# A helical minibinder for precorrin-2 C(20)-methyltransferase

The starting design is a 77-residue minibinder that lays two helices against precorrin-2 C(20)-methyltransferase from Prosthecochloris.

Target sequence: MNIRSGKKCFEGKGIQSKKDSTLRSKVYGVSLGPGDPELVTIKAIKVLARADKIYYPATLTRSGEVNSFALEILKMHSISETRLKSMPVAMTMPRKEVDKVYDKAFSSIMQDLENSLCIAVVCIGDAGLYSTFGHLFERLKKASVTVEMIAGVPAFVAAGASAHVPLALGSDKVLVLPDFESTDELDKCLDRYETVVVMKLSLFGEKLYSYLEKKRIGFVYAEYLGTPREFVSRSLNDLESRRIPYFSLIILFNKDQSSRNLCPEK

Starting binder sequence: SGLSPEERAERARQLAILRRMAAVLKTRIARLHAEYAERGRRGIGGEDDEETLAIEKQLVALQWALSDVEDMIAALQ

Predicted starting complex, target first:
């Protein structure tokens, strides 16, 4: 599916008039899915083809380069770089400094809307679920900007599909955690919910292997989903000496998975 | 739709200025990227290093400035 590129940057005034968003203007929060360019929705692609300017999150790495999973997905769909505008942050920036970057992005978006541009802001995964779009959502709503969110595939849904493991069956309850304060609290969650997703593994640090070994429950571990570096495993042995990257998640199952035909191999 | 000779000359002048600004910004970004990468190789930095944070803030600001200049160039082409 080809993304309509903006072949004419400024001569598109007539096109901008046809894209008329009433006044208060409209910003699209566009989900790109977890990383696989084929998991971008048709609706997302259609919006990106219409957008005059596309804001994407980016990270200033320790090597001094600006990297972005979102940018890579956009390039795979042949979206012109002339329409792209990065929102870079450094991984080590304090939250107060990150907020300043999103204040700048918000101001830039408001100026674009005053010029009658159709604006998209993209994010990895789903725009409504712990996404970087959330930083802008609150600001846009306070400014009475109409926001339309385009849903996408969250990373943990893609992880389950890649492992061929149903995340929930029957009356199973699924808890999604962006973070947790201790493994004791995580254990209490597993007592109440059949499936617990941990979206960021930072609290585990080096203790992920020993936690899983002690707990003896089924799991799906995933990293770099949808990219050439994708790794998905249900085997504890695969994690014994594995360095856990930033872009990783785990799905924990409190029930015996033999009824799901996908029991962990230990 | 056609521009007068005077309008074309003014557009050309504006584009030349903007392209020179972009080149300056790219040079500054490259220099700061090299300094930032060197600090990373030496293990200098982290959450509490004020000099590394200052470099990060400059790089972010310069990337935004370059993006704004590139928008202006695109608008004139």
């Amino acid at each position: 599916m080809n993304i309509r590129s903006g072949k004419k940057c400024f001569e598109g005034k007539g096109i901008q008039s046809k894209k008329d968003s009433t006044l208060r203007s409209k910003v699209y929060g566009v989900s790109l899915g977890p990383g696989d360019p084929e998991l971008v929705t048709i609706k997302a692609i259609k919006v990106l083809a219409r957008a005059d300017k596309i804001y994407y999150p980016a990270t200033l790495t320790r090597s001094g380069e600006v990297n972005s999973f979102a940018l890579e997905i956009l390039k795979m769909h042949s979206i012109s770089e002339t329409r792209l505008k990065s929102m870079p942050v450094a991984m080590t920036m304090p939250r107060k400094e990150v907020d300043k970057v999103y204040d700048k992005a918000f101001s830039s978006i408001m100026q674009d809307l005053e010029n009658s541009l159709c604006i998209a802001v993209v994010c990895i995964g789903d725009a409504g679920l712990y996404s970087t779009f959330g930083h802008l959502f609150e600001r846009l709503k306070k400014a009475s900007v109409t926001v339309e969110m385009i849903a996408g595939v969250p990373a943990f849904v893609a992880a389950g599909a890649s492992a061929h493991v149903p995340l929930a069956l029957g009356s199973d309850k699924v808890l999604v955690l962006p973070d947790f304060e201790s493994t004791d609290e995580l254990d209490k969650c597993l007592d109440r919910y059949e499936t617990v997703v941990v979206m960021k593994l930072s609290l585990f640090g080096e203790k992920l292997y020993s936690y899983l070994e002690k707990k003896r429950i089924g799991f799906v571990y995933a990293e770099y989903l949808g990219t050439p570096r994708e790794f998905v495993s249900r085997s504890l042995n695969d994690l014994e000496s594995r360095r856990i990257p930033y872009f990783s998640l785990i799905i924990l199952f409190n029930k015996d998975q033999s009824s799901r035909n996908l029991c962990p191999e230990k | 739709s056609g521009l007068s000779p005077e309008e074309r000359a003014e557009r050309a002048r504006q584009l030349a200025i903007l392209r020179r600004m972009a080149a300056v910004l790219k040079t500054r970004i490259a220099r700061l990227h090299a300094e930032y990468a060197e600090r990373g190789r030496r293990g200098i930095g982290g959450e509490d290093d004020e000099e590394t944070l200052a470099i990060e803030k400059q790089l972010v600001a310069l990337q935004w400035a370059l993006s704004d200049v590139e928008d202006m160039i695109a608008a004139l082409q």

The binder's first helix meets the target's L60, R62, S63 and G64 through H33, Y36 and A37. On its second helix, V60 rests on the target's P88 and M93, and W64 lies among target residues including M87, P88, K104 and A105. Salt bridges join binder K57 to target E97, and binder D68 and D71 to a patch of target lysines (K53, K85, K104).

Every structure here is a model, and every verdict on binding comes from a computed assessment of the interface, not a measurement. Substitutions always refer to the binder. Each round is compared with the current lead, initially the starting design.

## Round 1: Y36I

What happens when isoleucine replaces this first-helix tyrosine?

Prediction: Computed binding goes down, and the lead is unchanged. Y36 lies against the target's L60 and R62, whereas the variant cannot be placed reliably. A short, branched side chain probably cannot cover that surface as a flat ring does.

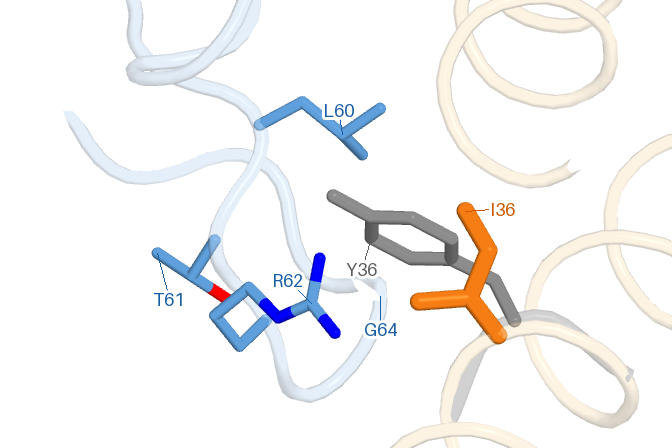
Y36I laid onto the earlier design's pose, with the old side chain gray, the new one orange and target L60, T61, R62 and G64 blue. Only one of the repeated predictions is pictured each time, with dashes for its possible hydrogen bonds; some don't hold up in repeat predictions, and the text doesn't count them.

## Round 2: A37T+V60W

How does the design respond to a larger residue on each helix?

Prediction: The pair is computed to be unfavorable and is dropped. A37 touches target S63, and V60 sits against target P88 and M93. No dependable pose emerges for the variant. Tryptophan may crowd the interface, but its effect cannot be separated from threonine's.

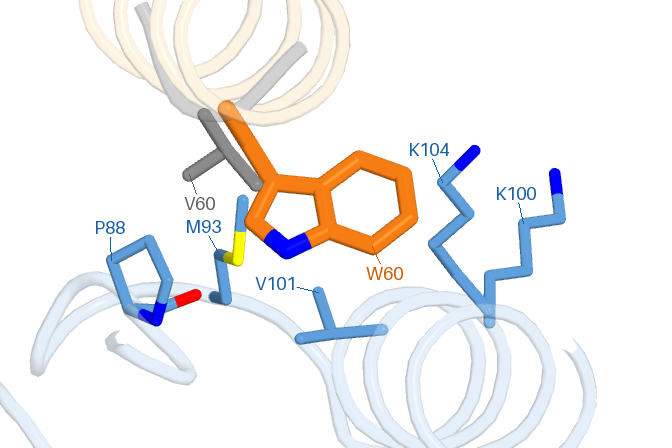
V60W laid onto the earlier design's pose, near target P88, M93, K100, V101 and K104.

## Round 3: W64V

What follows from exchanging the second helix's tryptophan for valine?

Prediction: The exchange is predicted to impair binding, so W64 stays. Its broad ring reaches the target's Y55, K85, M87, P88, K104, A105 and S108. With valine the binder's placement is uncertain, plausibly because so small a group leaves much of that surface uncovered.

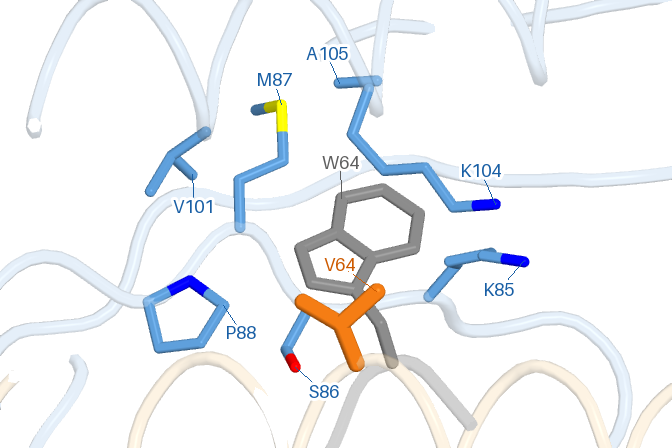
W64V beside target K85, M87, P88, V101, K104 and A105.

## Round 4: H33R+V60I

What do arginine on the first helix and isoleucine on the second do together?

Prediction: Computed binding rises sharply, and this variant becomes the current lead. R33 keeps histidine's hydrogen bond to the target's G64 backbone and also reaches target E65, an acidic partner suited to arginine. I60 retains target P88 and M93 and adds V89, suggesting that its extra carbon fills the hydrophobic site better. Meanwhile, binder W64 loses its packing on target P88, and binder K57 comes near the like-charged target K100. Neither substitution can be credited alone.

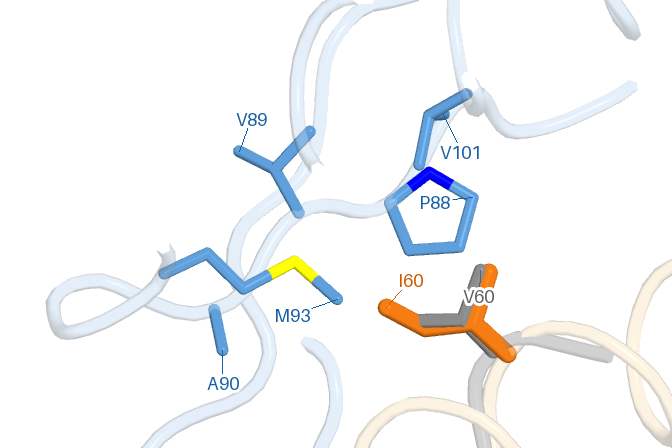
V60I among target P88, V89, A90, M93 and V101.

## Round 5: K57F

How does phenylalanine compare with this second-helix lysine?

Prediction: It is computed to be strongly unfavorable and is set aside. K57 lies against target E97 and forms a salt bridge with it, while F57 yields no trustworthy pose. Losing that charge pair apparently outweighs any relief of repulsion from target K100.

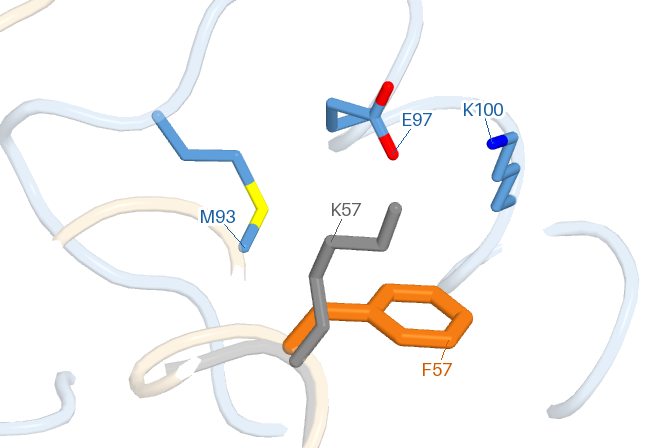
K57F near target M93, E97 and K100.

## Round 6: Y36T+I60P

What results from threonine on the first helix and proline on the second?

Prediction: Computed binding falls steeply, leaving the lead as it is. In the lead, Y36 covers target R62 and G64, and I60 meets target P88, V89 and M93. The variant has no reliable placement. Threonine lacks the ring, and proline tends to disrupt a helix, so either or both could be responsible.

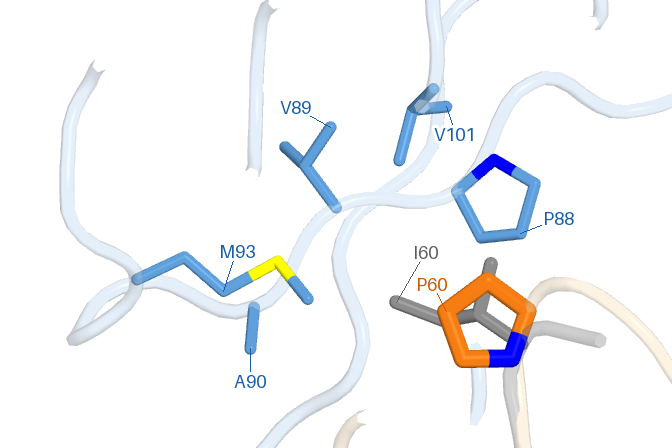
I60P laid onto the earlier design's pose, by target P88, V89, A90, M93 and V101.

## Round 7: E56Y+I60V

What if the second helix takes a tyrosine and returns to valine one turn later?

Prediction: This combination is predicted to impair binding severely and is not kept. E56 touches target L60 and A90 and hydrogen-bonds to T92, while I60 occupies the neighboring hydrophobic site. The variant's position cannot be established. Tyrosine may fit poorly and valine offers less packing, though the starting design accommodates valine.

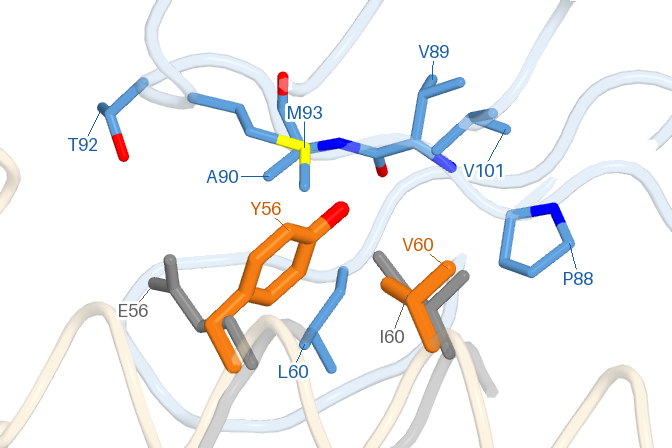
E56Y+I60V with target L60, P88, V89, A90, T92 and M93.

## Round 8: D68T

What is the effect of threonine in place of this second-helix aspartate?

Prediction: Computed binding declines, and D68 is retained. Aspartate forms salt bridges with target K85 and K104, but neutral threonine only grazes K85. Binder S67 also loses its packing against that lysine. The basic patch seems to call for a negative charge.

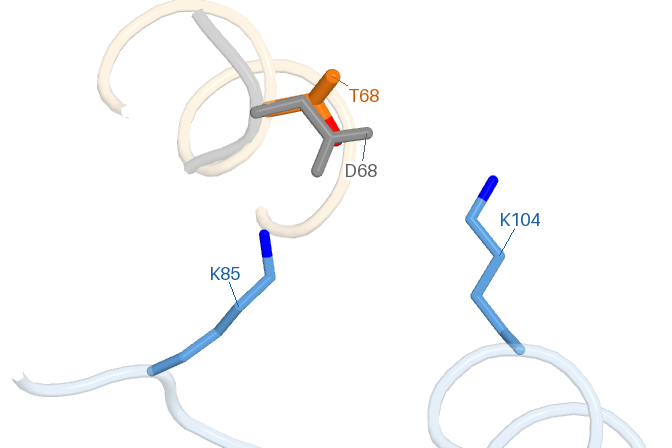
D68T beside target K85 and K104.

## Round 9: Q63Y

How does the design fare with tyrosine replacing this second-helix glutamine?

Prediction: Q63Y is predicted to improve binding and joins the current lead. Glutamine scarcely reaches target V66. Tyrosine lies against target L60 and V66 and hydrogen-bonds to the G64 backbone. A ring with a polar tip seems to suit this spot well enough to offset losses elsewhere: binder R33 gives up its own bond to that backbone, and binder A37 leaves target S63.

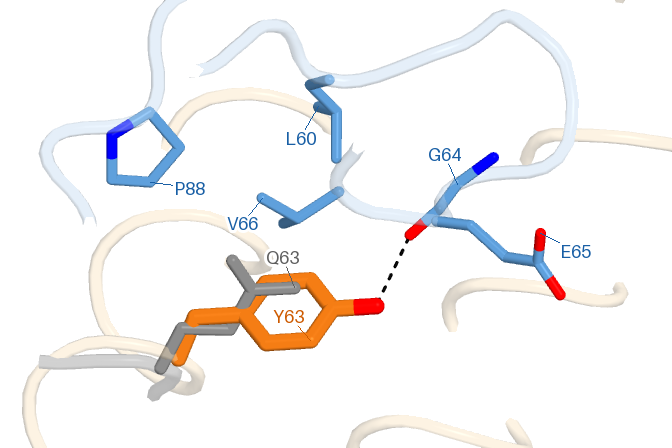
Q63Y among target L60, G64, E65, V66 and P88.

## Round 10: G40H+E56M

What comes of histidine on the first helix with methionine on the second?

Prediction: Computed binding goes up, and both substitutions are carried forward. G40 has no lasting target contact, while H40 rests against target R62. M56 trades glutamate's contact with target L60 and hydrogen bond to T92 for packing on M93, keeping A90. Flexible, nonpolar methionine plausibly suits those neighbors. Elsewhere, binder Y36, A37 and I60 pick up target L60, S63 and A90 respectively, though binder R33 loses a salt bridge to target E65. The gain belongs to the pair.

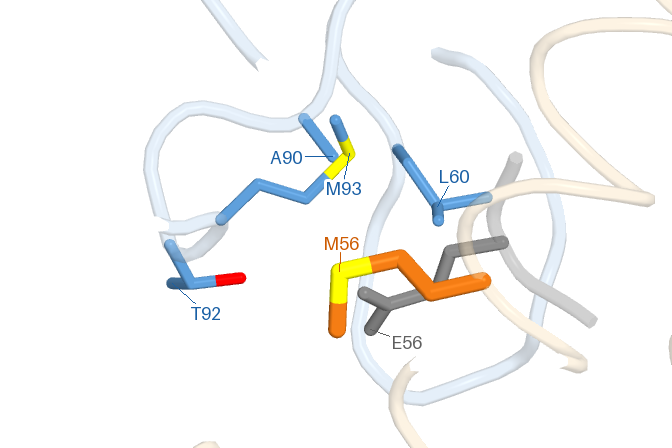
E56M near target L60, A90, T92 and M93.

## Round 11: S67E

What does glutamate do in place of this second-helix serine?

Prediction: The substitution is computed to be unfavorable, so serine remains. S67 hydrogen-bonds to target K85 and the S86 backbone. E67 keeps the latter bond, adds one to the S86 side chain and forms a salt bridge with K85. However, binder I60 loses target V89 and A90 while gaining M93, and binder Y63 loses target P88. The longer side chain may shift the helix enough to cancel its local gains.

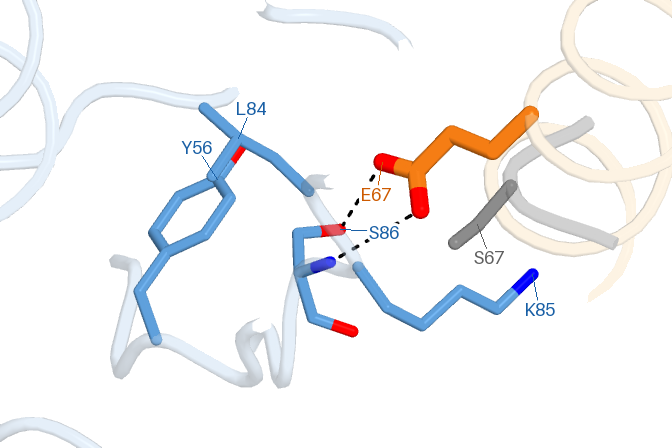
S67E beside target Y56, L84, K85 and S86.

## Round 12: E70K

What follows a charge reversal at this second-helix position?

Prediction: Computed binding is essentially unchanged, and the lead keeps E70. Neither side chain holds a persistent contact with the target, which probably explains the indifference. Binder L59 gains packing on target L60 without evident benefit.

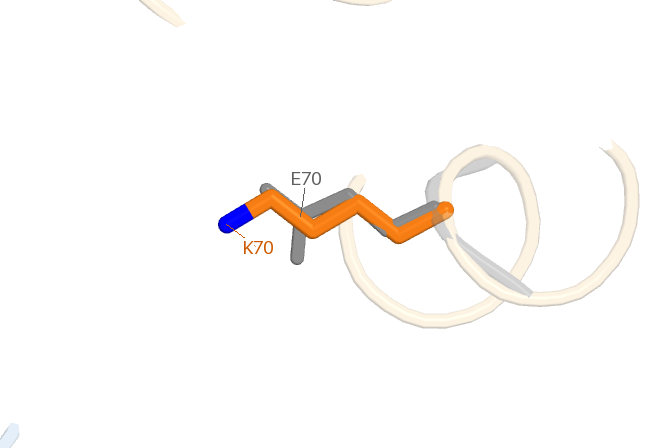
E70K, with no target residue close enough to be drawn.

## Round 13: Y36L+A37I

How do leucine and isoleucine perform side by side on the first helix?

Prediction: They are predicted to impair binding and are discarded. Y36 spans target L60, R62 and G64, but L36 meets only S63. I37 touches target S63 just as alanine does. Contacts shift on the second helix too, with binder Y63 exchanging target P88 for L60. Loss of the ring is a likely cause, consistent with Y36I, although A37I may contribute.

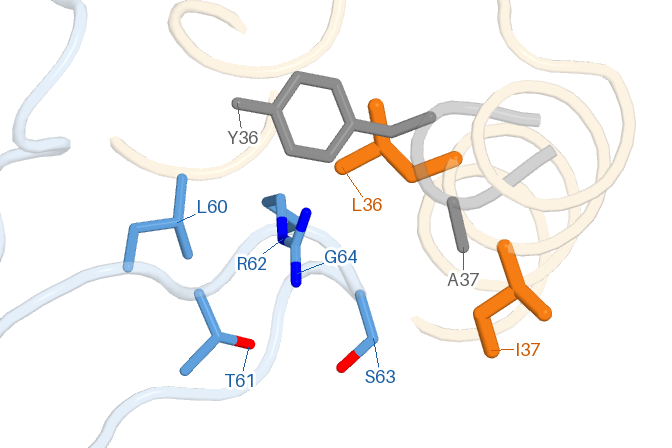
Y36L+A37I against target L60, T61, R62, S63 and G64.

## Round 14: I60F

How does phenylalanine compare with this second-helix isoleucine?

Prediction: Computed binding drops, and I60 stays. Isoleucine contacts target L60, P88, V89 and A90. Phenylalanine keeps P88 and V89 but exchanges the others for M93. Binder M56 also loses target A90, and binder W64 loses target V101. The ring may displace its neighbors, a cost that a new salt bridge from binder D71 to target K85 does not recover.

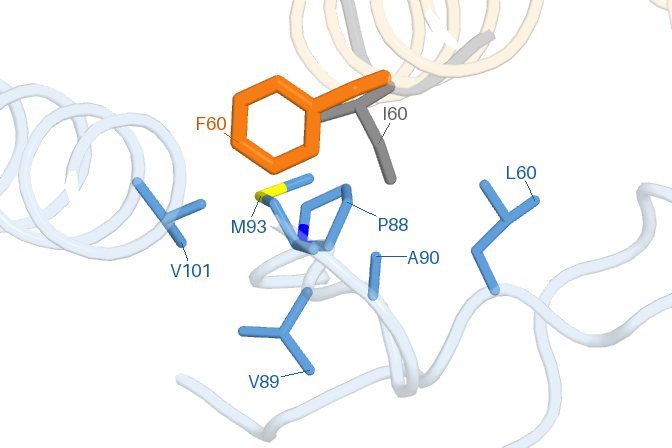
I60F among target L60, P88, V89, A90, M93 and V101.

## Round 15: E47Q+K57R

What do two conservative substitutions, in the loop and the second helix, produce?

Prediction: Together they are computed to be unfavorable, and the lead stands. Q47 packs against target T92, which glutamate only brushes, and R57 preserves lysine's packing and salt bridge with target E97. Binder L53 loses target P94, but binder L59 and Y63 gain target L60. These contacts do not clearly explain the decline.

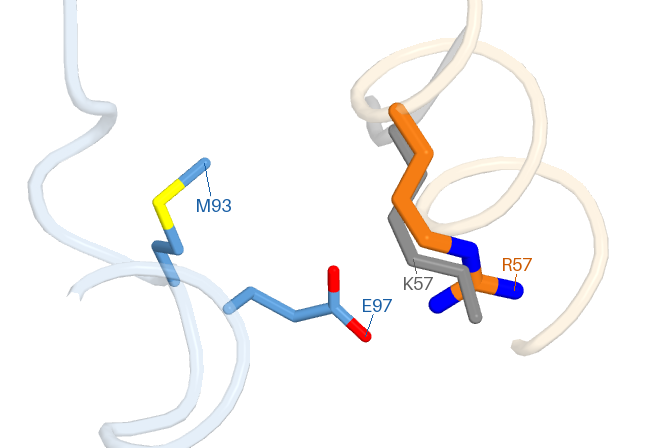
K57R near target M93 and E97.

## Round 16: L59Y

What happens when tyrosine replaces this second-helix leucine?

Prediction: L59Y is predicted to impair binding greatly and is not adopted. Leucine only skims target L60 and G64, whereas tyrosine packs against L60. The first helix's contacts rearrange: binder R33 loses packing on target G64 and E65, and binder Y36 leaves G64. New hydrogen bonds, from R33 to the target's G64 backbone and from Y36 to target T92, do not compensate. The added bulk may push that helix out of place.

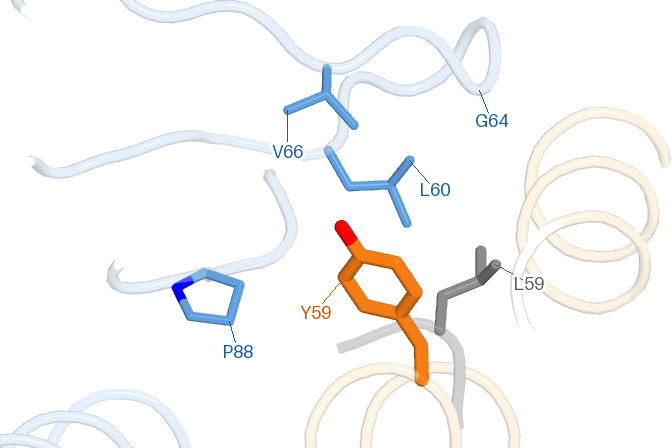
L59Y beside target L60, G64, V66 and P88.

## The final design

The best design is the round 10 lead, carrying H33R+G40H+E56M+V60I+Q63Y. It has a confidently modelled interface and far better predicted binding than the start.

Final binder sequence: SGLSPEERAERARQLAILRRMAAVLKTRIARLRAEYAERHRRGIGGEDDEETLAIMKQLIALYWALSDVEDMIAALQ

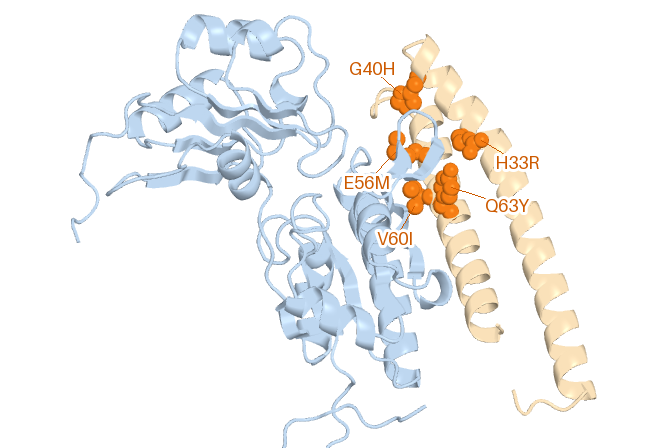
The whole final complex, with the target pale blue, the binder pale orange and the side chains that differ from the start as orange spheres.

## What this target wants from a binder

The predictions favor a hydrophobic center on the binder's second helix. W64 supplies a broad ring against target M87, P88, V101 and A105, and I60 a medium-sized aliphatic group against target L60 and P88 to A90. Y63 combines packing with a hydrogen bond to the target's G64 backbone. On the first helix, they favor tyrosine at 36, covering target L60, R62 and G64. Binder R33, H40 and M56 extend the interface, though each is supported only as part of a pair.

Around that center, the models prefer complementary charges: binder K57 opposite target E97, and binder D68 facing target K85 and K104. Binder D71 also pairs with target K53 but is never varied. Small, polar S67 suits the target's strand at K85 and S86, while position 70 tolerates either charge.

The predictions argue against shrinking binder residues 36 or 64, removing the charge at 57 or 68, placing aromatic bulk at 59 or 60, and putting glutamate at 67. Proline within the second helix is also suspect. A new contact appears worthwhile only when the surrounding packing largely survives it.